The target is the bacterial ribonuclease VapC.

Target sequence: MIGLDTNVLVRYFAQDDAKQSAKATALIESLTDAQPGYLSHVVLIELVWVLQRCYDASREMVAETLERLLRTQGLVVQEAEQVWQALRVYRQGGDFADCLIARAAMAAGCDEVVTFDKGAGKAGMRLL

Starting minibinder: MTREEEVRRILLNQTFEEKQEAADSGELTEGEVKRFLAKAAVEDVSLRQFAEAFAVAFRLMRQ

Here is the predicted structure of the unmutated complex.
Amino acid sequence: MIGLDTNVLVRYFAQDDAKQSAKATALIESLTDAQPGYLSHVVLIELVWVLQRCYDASREMVAETLERLLRTQGLVVQEAEQVWQALRVYRQGGDFADCLIARAAMAAGCDEVVTFDKGAGKAGMRLL
Amino acid sequence: MTREEEVRRILLNQTFEEKQEAADSGELTEGEVKRFLAKAAVEDVSLRQFAEAFAVAFRLMRQ
């Protein structure tokens, strides 16, 4: 199983470097259930940020990108159910990273997650 | 054929090079490609097709 860094996904979707994008495409298309690629929460959070800030992707484009990654055979997503829940909140206007932070804390047995960010209520965090 | 159907045909049936040429010539616009990406159904559009359309949208953005 091969871990995929954020920049591999960016080269694959943006196709903005002839050599690196070709290598990223060849790697991703070679992945199978027997020899999968791994996508961590950290990589997905960074991908969302990069697509939004560097590539001007709309919320809907980012959501479709995440769903396709979740549904791709040969890609194993860290705690995929938590990512599906974060994606649902994201489509409704919530913050993707905040939702994953909250879900990971709850799965670890935390009673609550606290924040200074006034906008994190959709993720179920408590404002300090 | 509607314009949306024509955009879909270009993005799904042409080579990556041809899609890039359609972007450079003005045959495709950034808004049209972004609308396609926002509505692409997973069962109708492969990961490769989606990624190529995404790259086309980015190419148009930088023009």

All structures and outcomes here are computed predictions, not experimental measurements.

Q: Is a mutant with Ser46Phe and Leu47Tyr predicted to bind better or worse than the parent sequence, meaning the best design so far?

A: Far worse, and no reliable complex emerges. The binder's loop residue Ser46 only grazes target Arg68, while Leu47, on helix 4, nestles against target Tyr12, Phe13 and Thr72. Tyrosine may be too bulky there, though the two swaps cannot be judged separately.

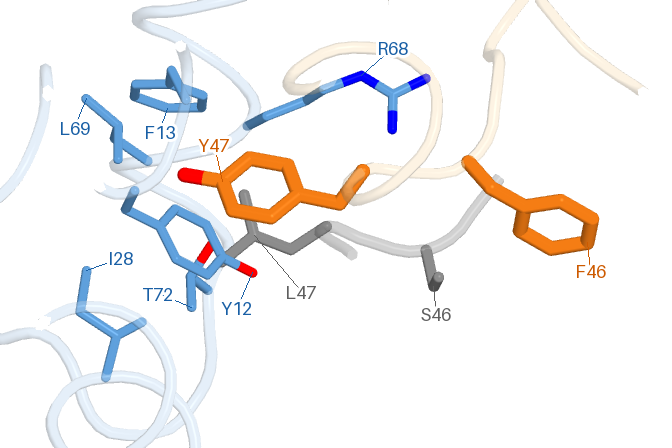
Leu47Tyr and Ser46Phe, with old side chains gray, new ones orange, and target residues including Tyr12, Phe13, Arg68 and Thr72 blue. These views use one predicted model apiece and draw its polar contacts as dashes; the description keeps to bonds found in a majority of the models.

Q: Up, down or flat: where does predicted binding go after Phe54Arg?

A: Flat, so Phe54 stays. On helix 4, its ring touches target Phe13, Leu51 and Met61. Arginine keeps only Met61, adding a hydrogen bond to that residue's backbone and a salt bridge to target Glu64. Meanwhile, binder Lys34 loses its bonds to target Asp56. The gains and losses seem to cancel.

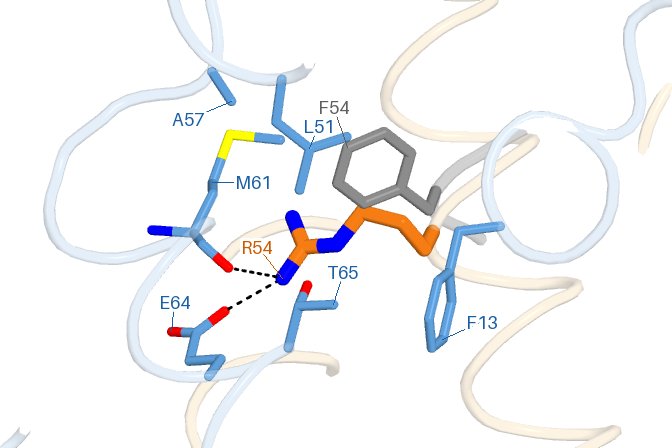
Phe54Arg beside target Phe13, Leu51, Met61 and Glu64.

Q: Would you expect Ala51Asn to loosen the binder's hold?

A: Yes, the predicted hold loosens greatly. Ala51, on helix 4, sets its methyl group against target Tyr12 and Phe13. The mutant cannot be placed with confidence, which suggests that a larger, polar side chain fits poorly against these rings.

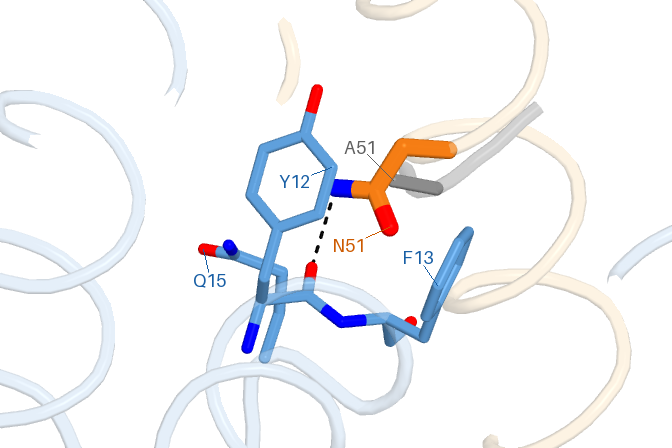
Ala51Asn beside target Tyr12, Phe13 and Gln15.

Q: Is Lys34Arg bad news for binding?

A: No, predicted binding rises, and the swap is kept. Lys34, on helix 3, forms a salt bridge and a hydrogen bond with target Asp56. Arginine gives up the bridge but bonds to the backbones of both target Tyr55 and Asp56, still touching target Met61. Its broad guanidinium group may suit these backbone oxygens. A close approach between like charges, binder Glu30 and target Asp56, also disappears.

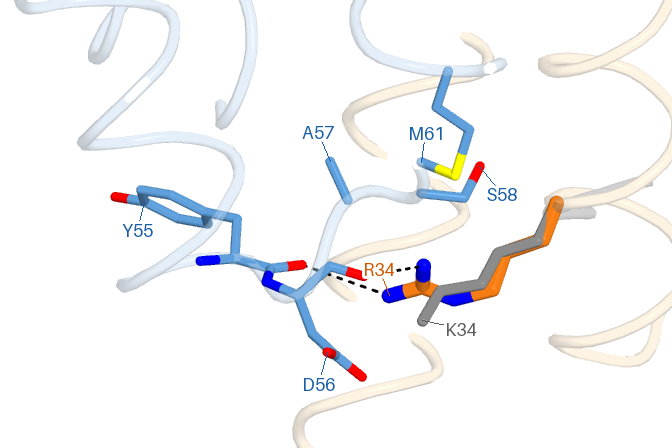
Lys34Arg beside target Tyr55, Asp56 and Met61.

Q: Would a mutant with Thr2Ser and Glu52Gln bind better or worse than the parent sequence?

A: Better, by prediction, and both swaps carry forward. Neither binder position 2, in a loop, nor 52, on helix 4, has a lasting contact with the target before or after. The contacts do not explain the gain, and neither swap can be credited alone.

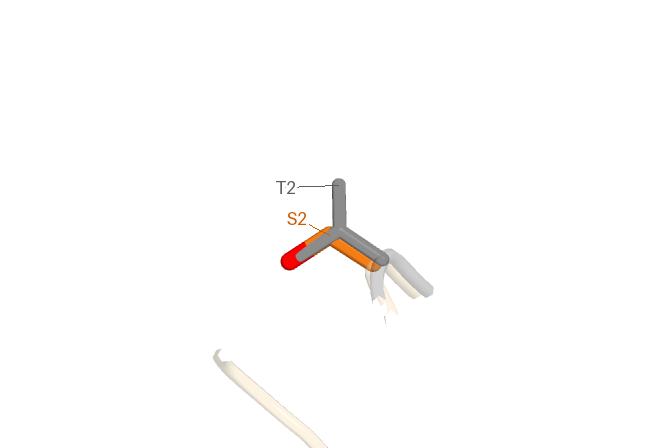
Thr2Ser, with no target residue near enough to draw.

Q: Does modelled binding go up, go down or stay flat after Leu47Phe?

A: Sharply down. Binder Leu47 is surrounded by target Tyr12, Phe13, Arg68, Leu69 and Thr72, and with phenylalanine no dependable binding arrangement is found. Both side chains are hydrophobic, so the likely problem is the ring's size or rigid shape.

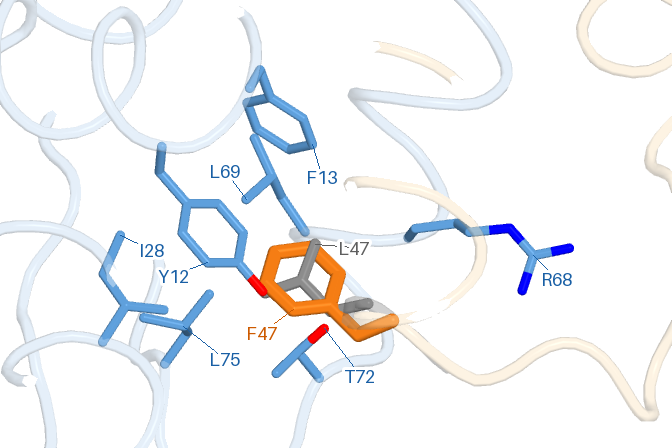
Leu47Phe among target Tyr12, Phe13, Arg68, Leu69 and Thr72.

Q: Should Arg48Asp weaken the binder's grip?

A: Yes, the computed grip is much weaker. Arg48, on helix 4, lies against target Glu29 and forms a salt bridge with it. Aspartate puts a negative charge near that same carboxylate, probably turning attraction into repulsion.

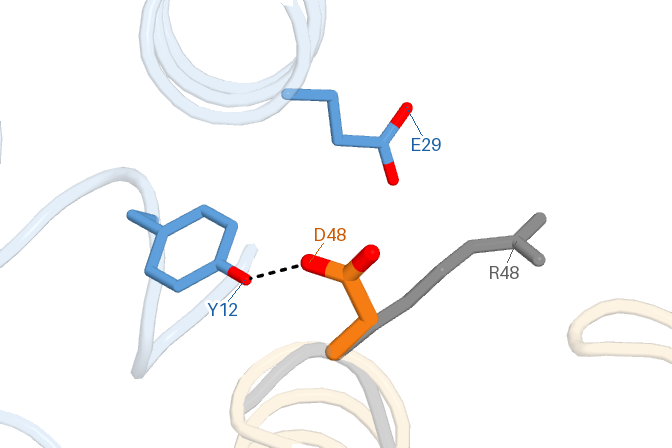
Arg48Asp beside target Tyr12 and Glu29.

Q: Does Phe54Leu spell trouble for binding?

A: No, predicted binding improves, and Leu54 joins the parent sequence. Leucine keeps the contact with target Phe13 and trades target Leu51 and Met61 for Thr65. Among other shifts, binder Arg34 bonds to target Ser58 in place of Asp56, binder Ala41 meets target Glu64, and the backbone of binder Glu43 bonds to target Arg68. A smaller hydrophobic side chain may let the helices settle more favorably.

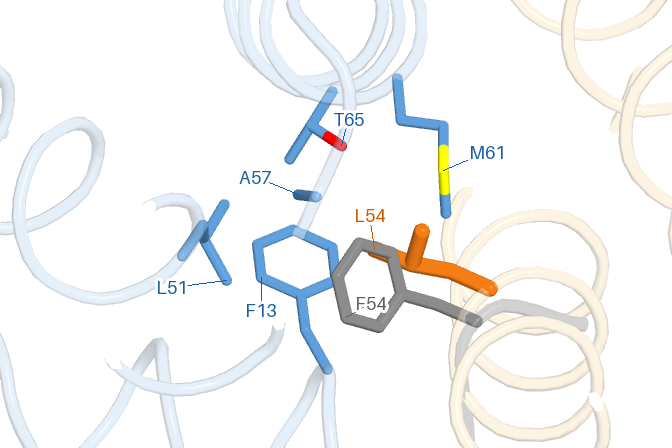
Phe54Leu beside target Phe13, Leu51, Met61 and Thr65.

Q: With Glu43Met and Leu54Phe together, is binding expected to be better or worse?

A: Worse, in the model. The binder's loop residue 43 loses its backbone hydrogen bond to target Arg68, and methionine finds no steady partner. Phe54 regains target Leu51 and Met61 but leaves Thr65. This agrees with the earlier preference for leucine, although Glu43Met may share the blame.

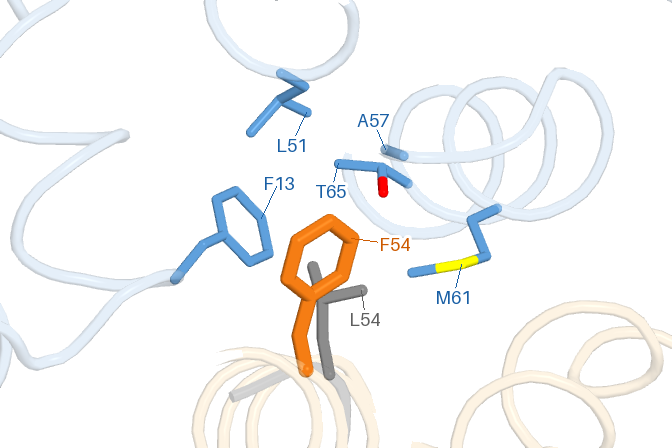
Leu54Phe beside target Phe13, Leu51, Met61 and Thr65.

Q: Up, down or flat: binding after Leu47Phe, now that the parent sequence carries Leu54?

A: Predicted binding goes far down. This time the ring can be placed: it keeps target Tyr12 and Phe13, adds Arg68 and Leu69, and loses Thr72. Elsewhere, the hydrogen bonds from binder Arg34 to target Ser58 and binder Glu43 to target Arg68 vanish. The ring may reach its new neighbors at the expense of the overall fit.

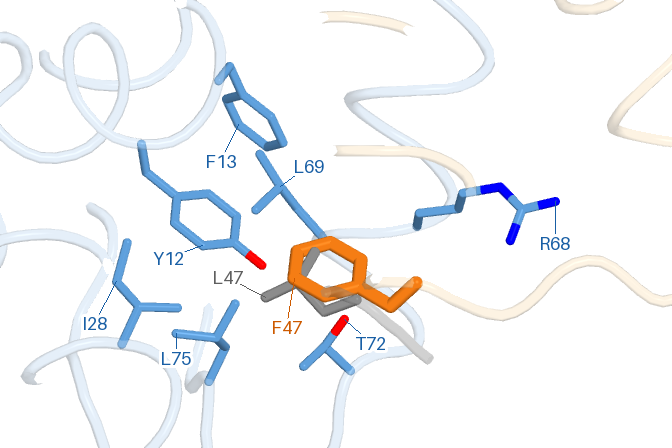
Leu47Phe among target Tyr12, Phe13, Arg68, Leu69 and Thr72.

Q: Would you expect Ala41Arg with Leu47Val to loosen the hold?

A: Yes, the predicted loss is severe, leaving no trustworthy complex. In the parent sequence, Ala41 on helix 3 touches target Glu64, and Leu47 meets target Tyr12, Phe13 and Thr72. Arginine might crowd the first site, or valine underfill the second; this mutant cannot tell us which.

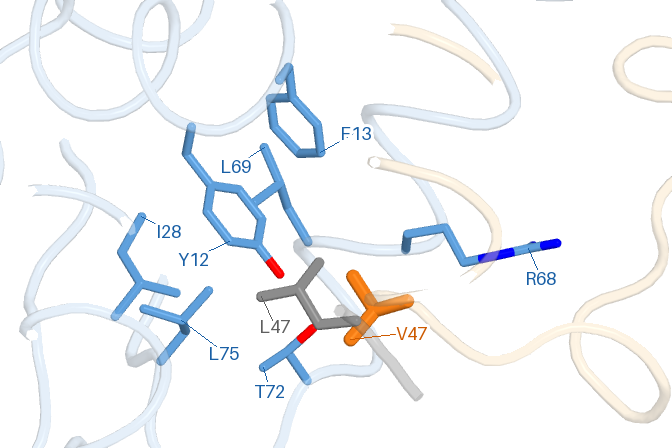
Leu47Val among target Tyr12, Phe13 and Thr72.

Q: Is Leu37Lys bad news for the complex?

A: Yes, predicted binding suffers badly, and the binder's placement becomes uncertain. Leu37, on helix 3, only brushes target Glu64, so its contacts do not account for so large a loss. Leucine may support the binder's own fold, or this spot may be too sheltered for a charge.

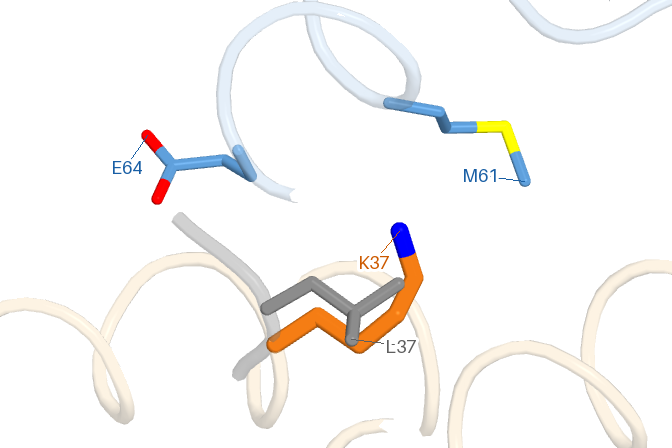
Leu37Lys beside target Met61 and Glu64.

Q: Would the Ala41Glu mutant bind better or worse than the parent sequence?

A: It is predicted to bind worse. Where binder Ala41 rests against target Glu64, glutamate brings two negative charges together, and repulsion is a plausible cost. Backbone hydrogen bonds from binder Glu43 to target Arg68 and binder Arg48 to target Tyr12 are also lost.

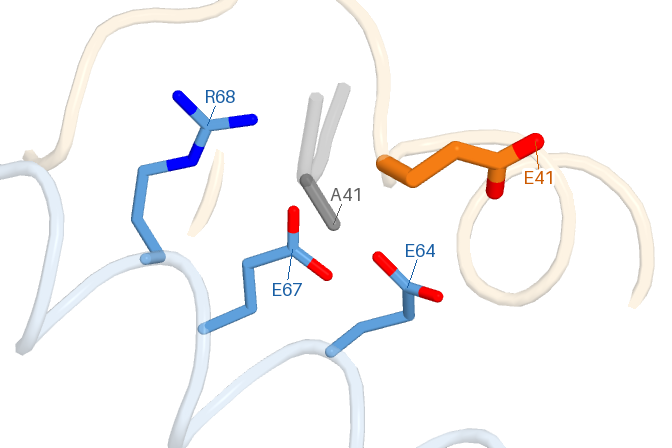
Ala41Glu beside target Glu64, Glu67 and Arg68.

Q: Does computed binding rise, fall or hold level with Phe50Tyr?

A: It falls. Phe50, on helix 4, lies against target Glu64, Thr65 and Arg68. Tyrosine keeps these neighbors and adds hydrogen bonds to target Thr65 and the backbone of target Met61, but binder Ala41 and Glu43 lose their contacts. The new bonds may not repay the cost of taking a hydroxyl out of water and making room for it.

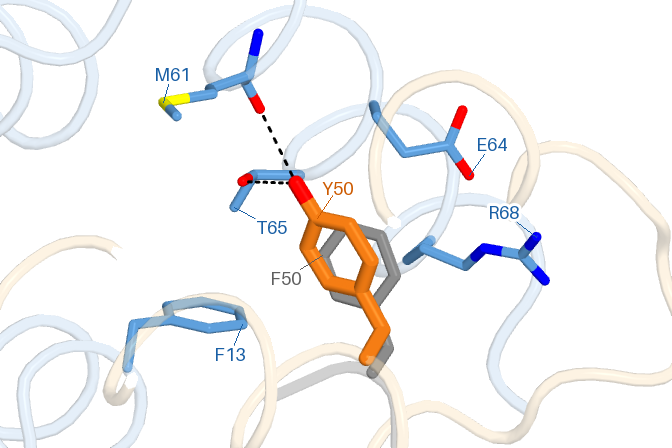
Phe50Tyr beside target Met61, Glu64, Thr65 and Arg68.

Q: Should Met61Lys in the binder slacken its hold?

A: Yes, the modelled hold loosens. The binder's Met61, on helix 4, touches target Asp56 and the target's own Met61. Lysine gains a salt bridge to Asp56 but loses the methionine contact, and binder Ala41 and Glu43 again disengage. An uncharged, hydrophobic side chain seems worth more here than the charge pair.

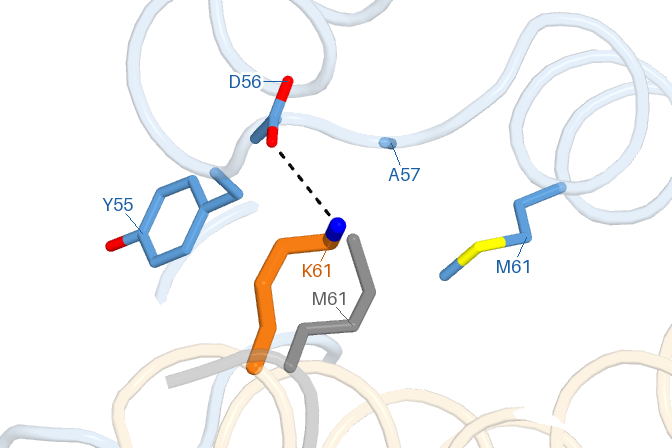
Binder Met61Lys beside target Tyr55, Asp56 and Met61.

Q: Is the binder swap Met61Arg bad news?

A: Yes, predicted binding suffers. Arginine keeps contact with both target Asp56 and Met61, adding a salt bridge to Asp56 and a hydrogen bond to its backbone. The contacts look favorable and do not explain the drop. Since lysine also loses, the cost of partly burying a charge is a possible common cause.

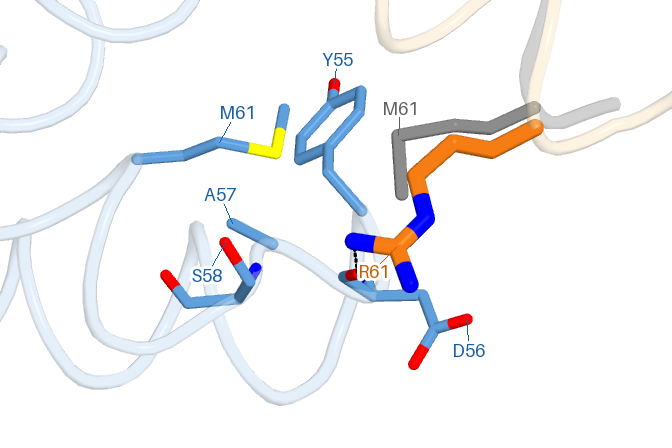
Binder Met61Arg beside target Asp56, Ser58 and Met61.

Q: Would Ala41Asp with Leu54Lys bind better or worse than the parent sequence?

A: Neither; the prediction is about the same, and the swaps are not kept. Binder residue 41 leaves target Glu64 and only skims Arg68. Lys54 trades leucine's packing against target Phe13 and Thr65 for a salt bridge to target Glu64 and hydrogen bonds to target Thr65 and the target's Met61 backbone. As with Arg54, polar bonds may replace packing, though one swap could be masking the other.

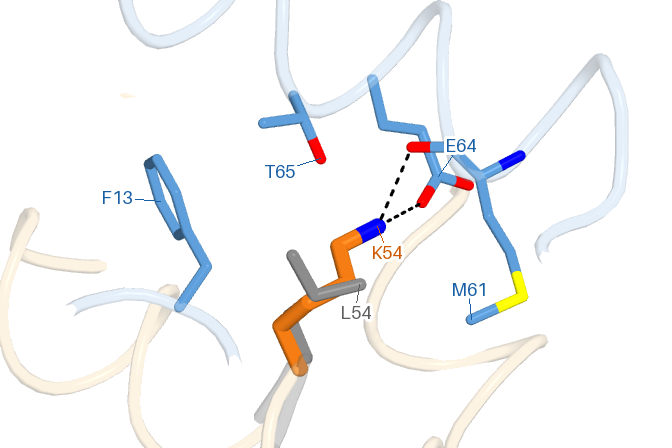
Leu54Lys beside target Phe13, Met61, Glu64 and Thr65.

Q: Up, down or flat: predicted binding after Ala51Gly?

A: Flat, so the binder keeps Ala51. Glycine gives up alanine's snug contact with target Tyr12 and Phe13, retaining only a faint touch on Phe13. Taken with the asparagine result, this suggests that being small matters more here than the methyl group's packing.

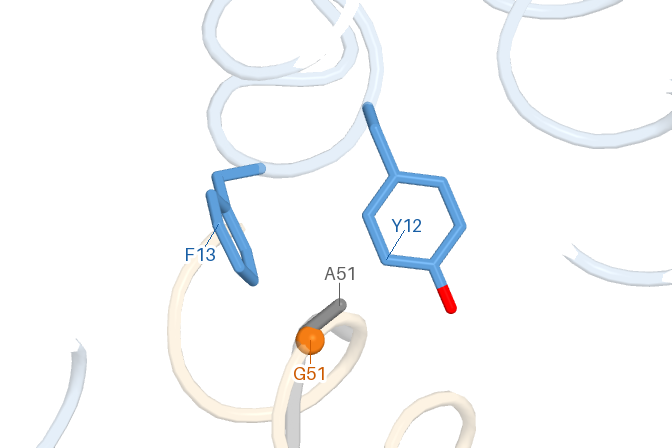
Ala51Gly beside target Tyr12 and Phe13.

The best design carries Thr2Ser, Lys34Arg, Glu52Gln and Phe54Leu. It is predicted to bind far better than the start, with a confidently modelled interface.

Final sequence: MSREEEVRRILLNQTFEEKQEAADSGELTEGEVRRFLAKAAVEDVSLRQFAQALAVAFRLMRQ

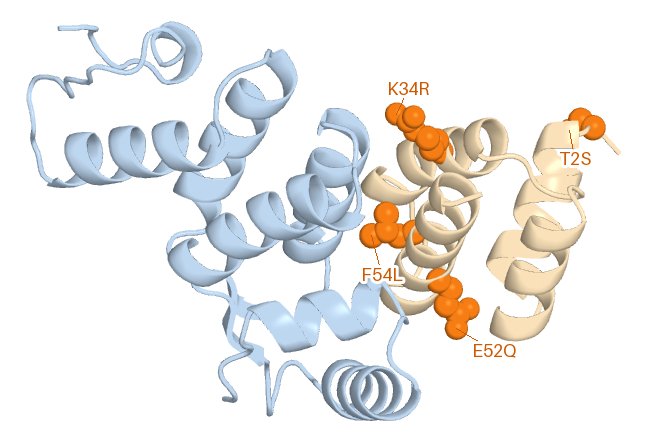
The whole final complex, with the target pale blue, the binder pale orange and the changed side chains as orange spheres.

Against VapC, the predictions favor a binder whose helix 4 lays closely fitted hydrophobic side chains on the surface around target Tyr12, Phe13 and Thr65: leucine at 47 and 54, phenylalanine at 50, and a very small residue at 51. Position 54 appears more forgiving, also tolerating a long positive side chain that reaches target Glu64. Binder Ala55 and Phe58 extend the interface, though neither is varied here.

Around this core, they favor binder Arg48 paired with target Glu29, Arg34 hydrogen bonding to the target's loop at Asp56 to Ser58, leucine at 37, alanine at 41 and methionine at 61, with the binder's backbone at 40, 43 and 45 engaging target Arg68. Ser2 and Gln52 are favored as a pair, for reasons the contacts leave open.

The predictions disfavor an aromatic ring at binder position 47, asparagine at 51, tyrosine at 50, a positive charge at 37 or 61, and acidic side chains close to target Glu29 or Glu64. An added hydrogen bond or salt bridge does not by itself mean better predicted binding.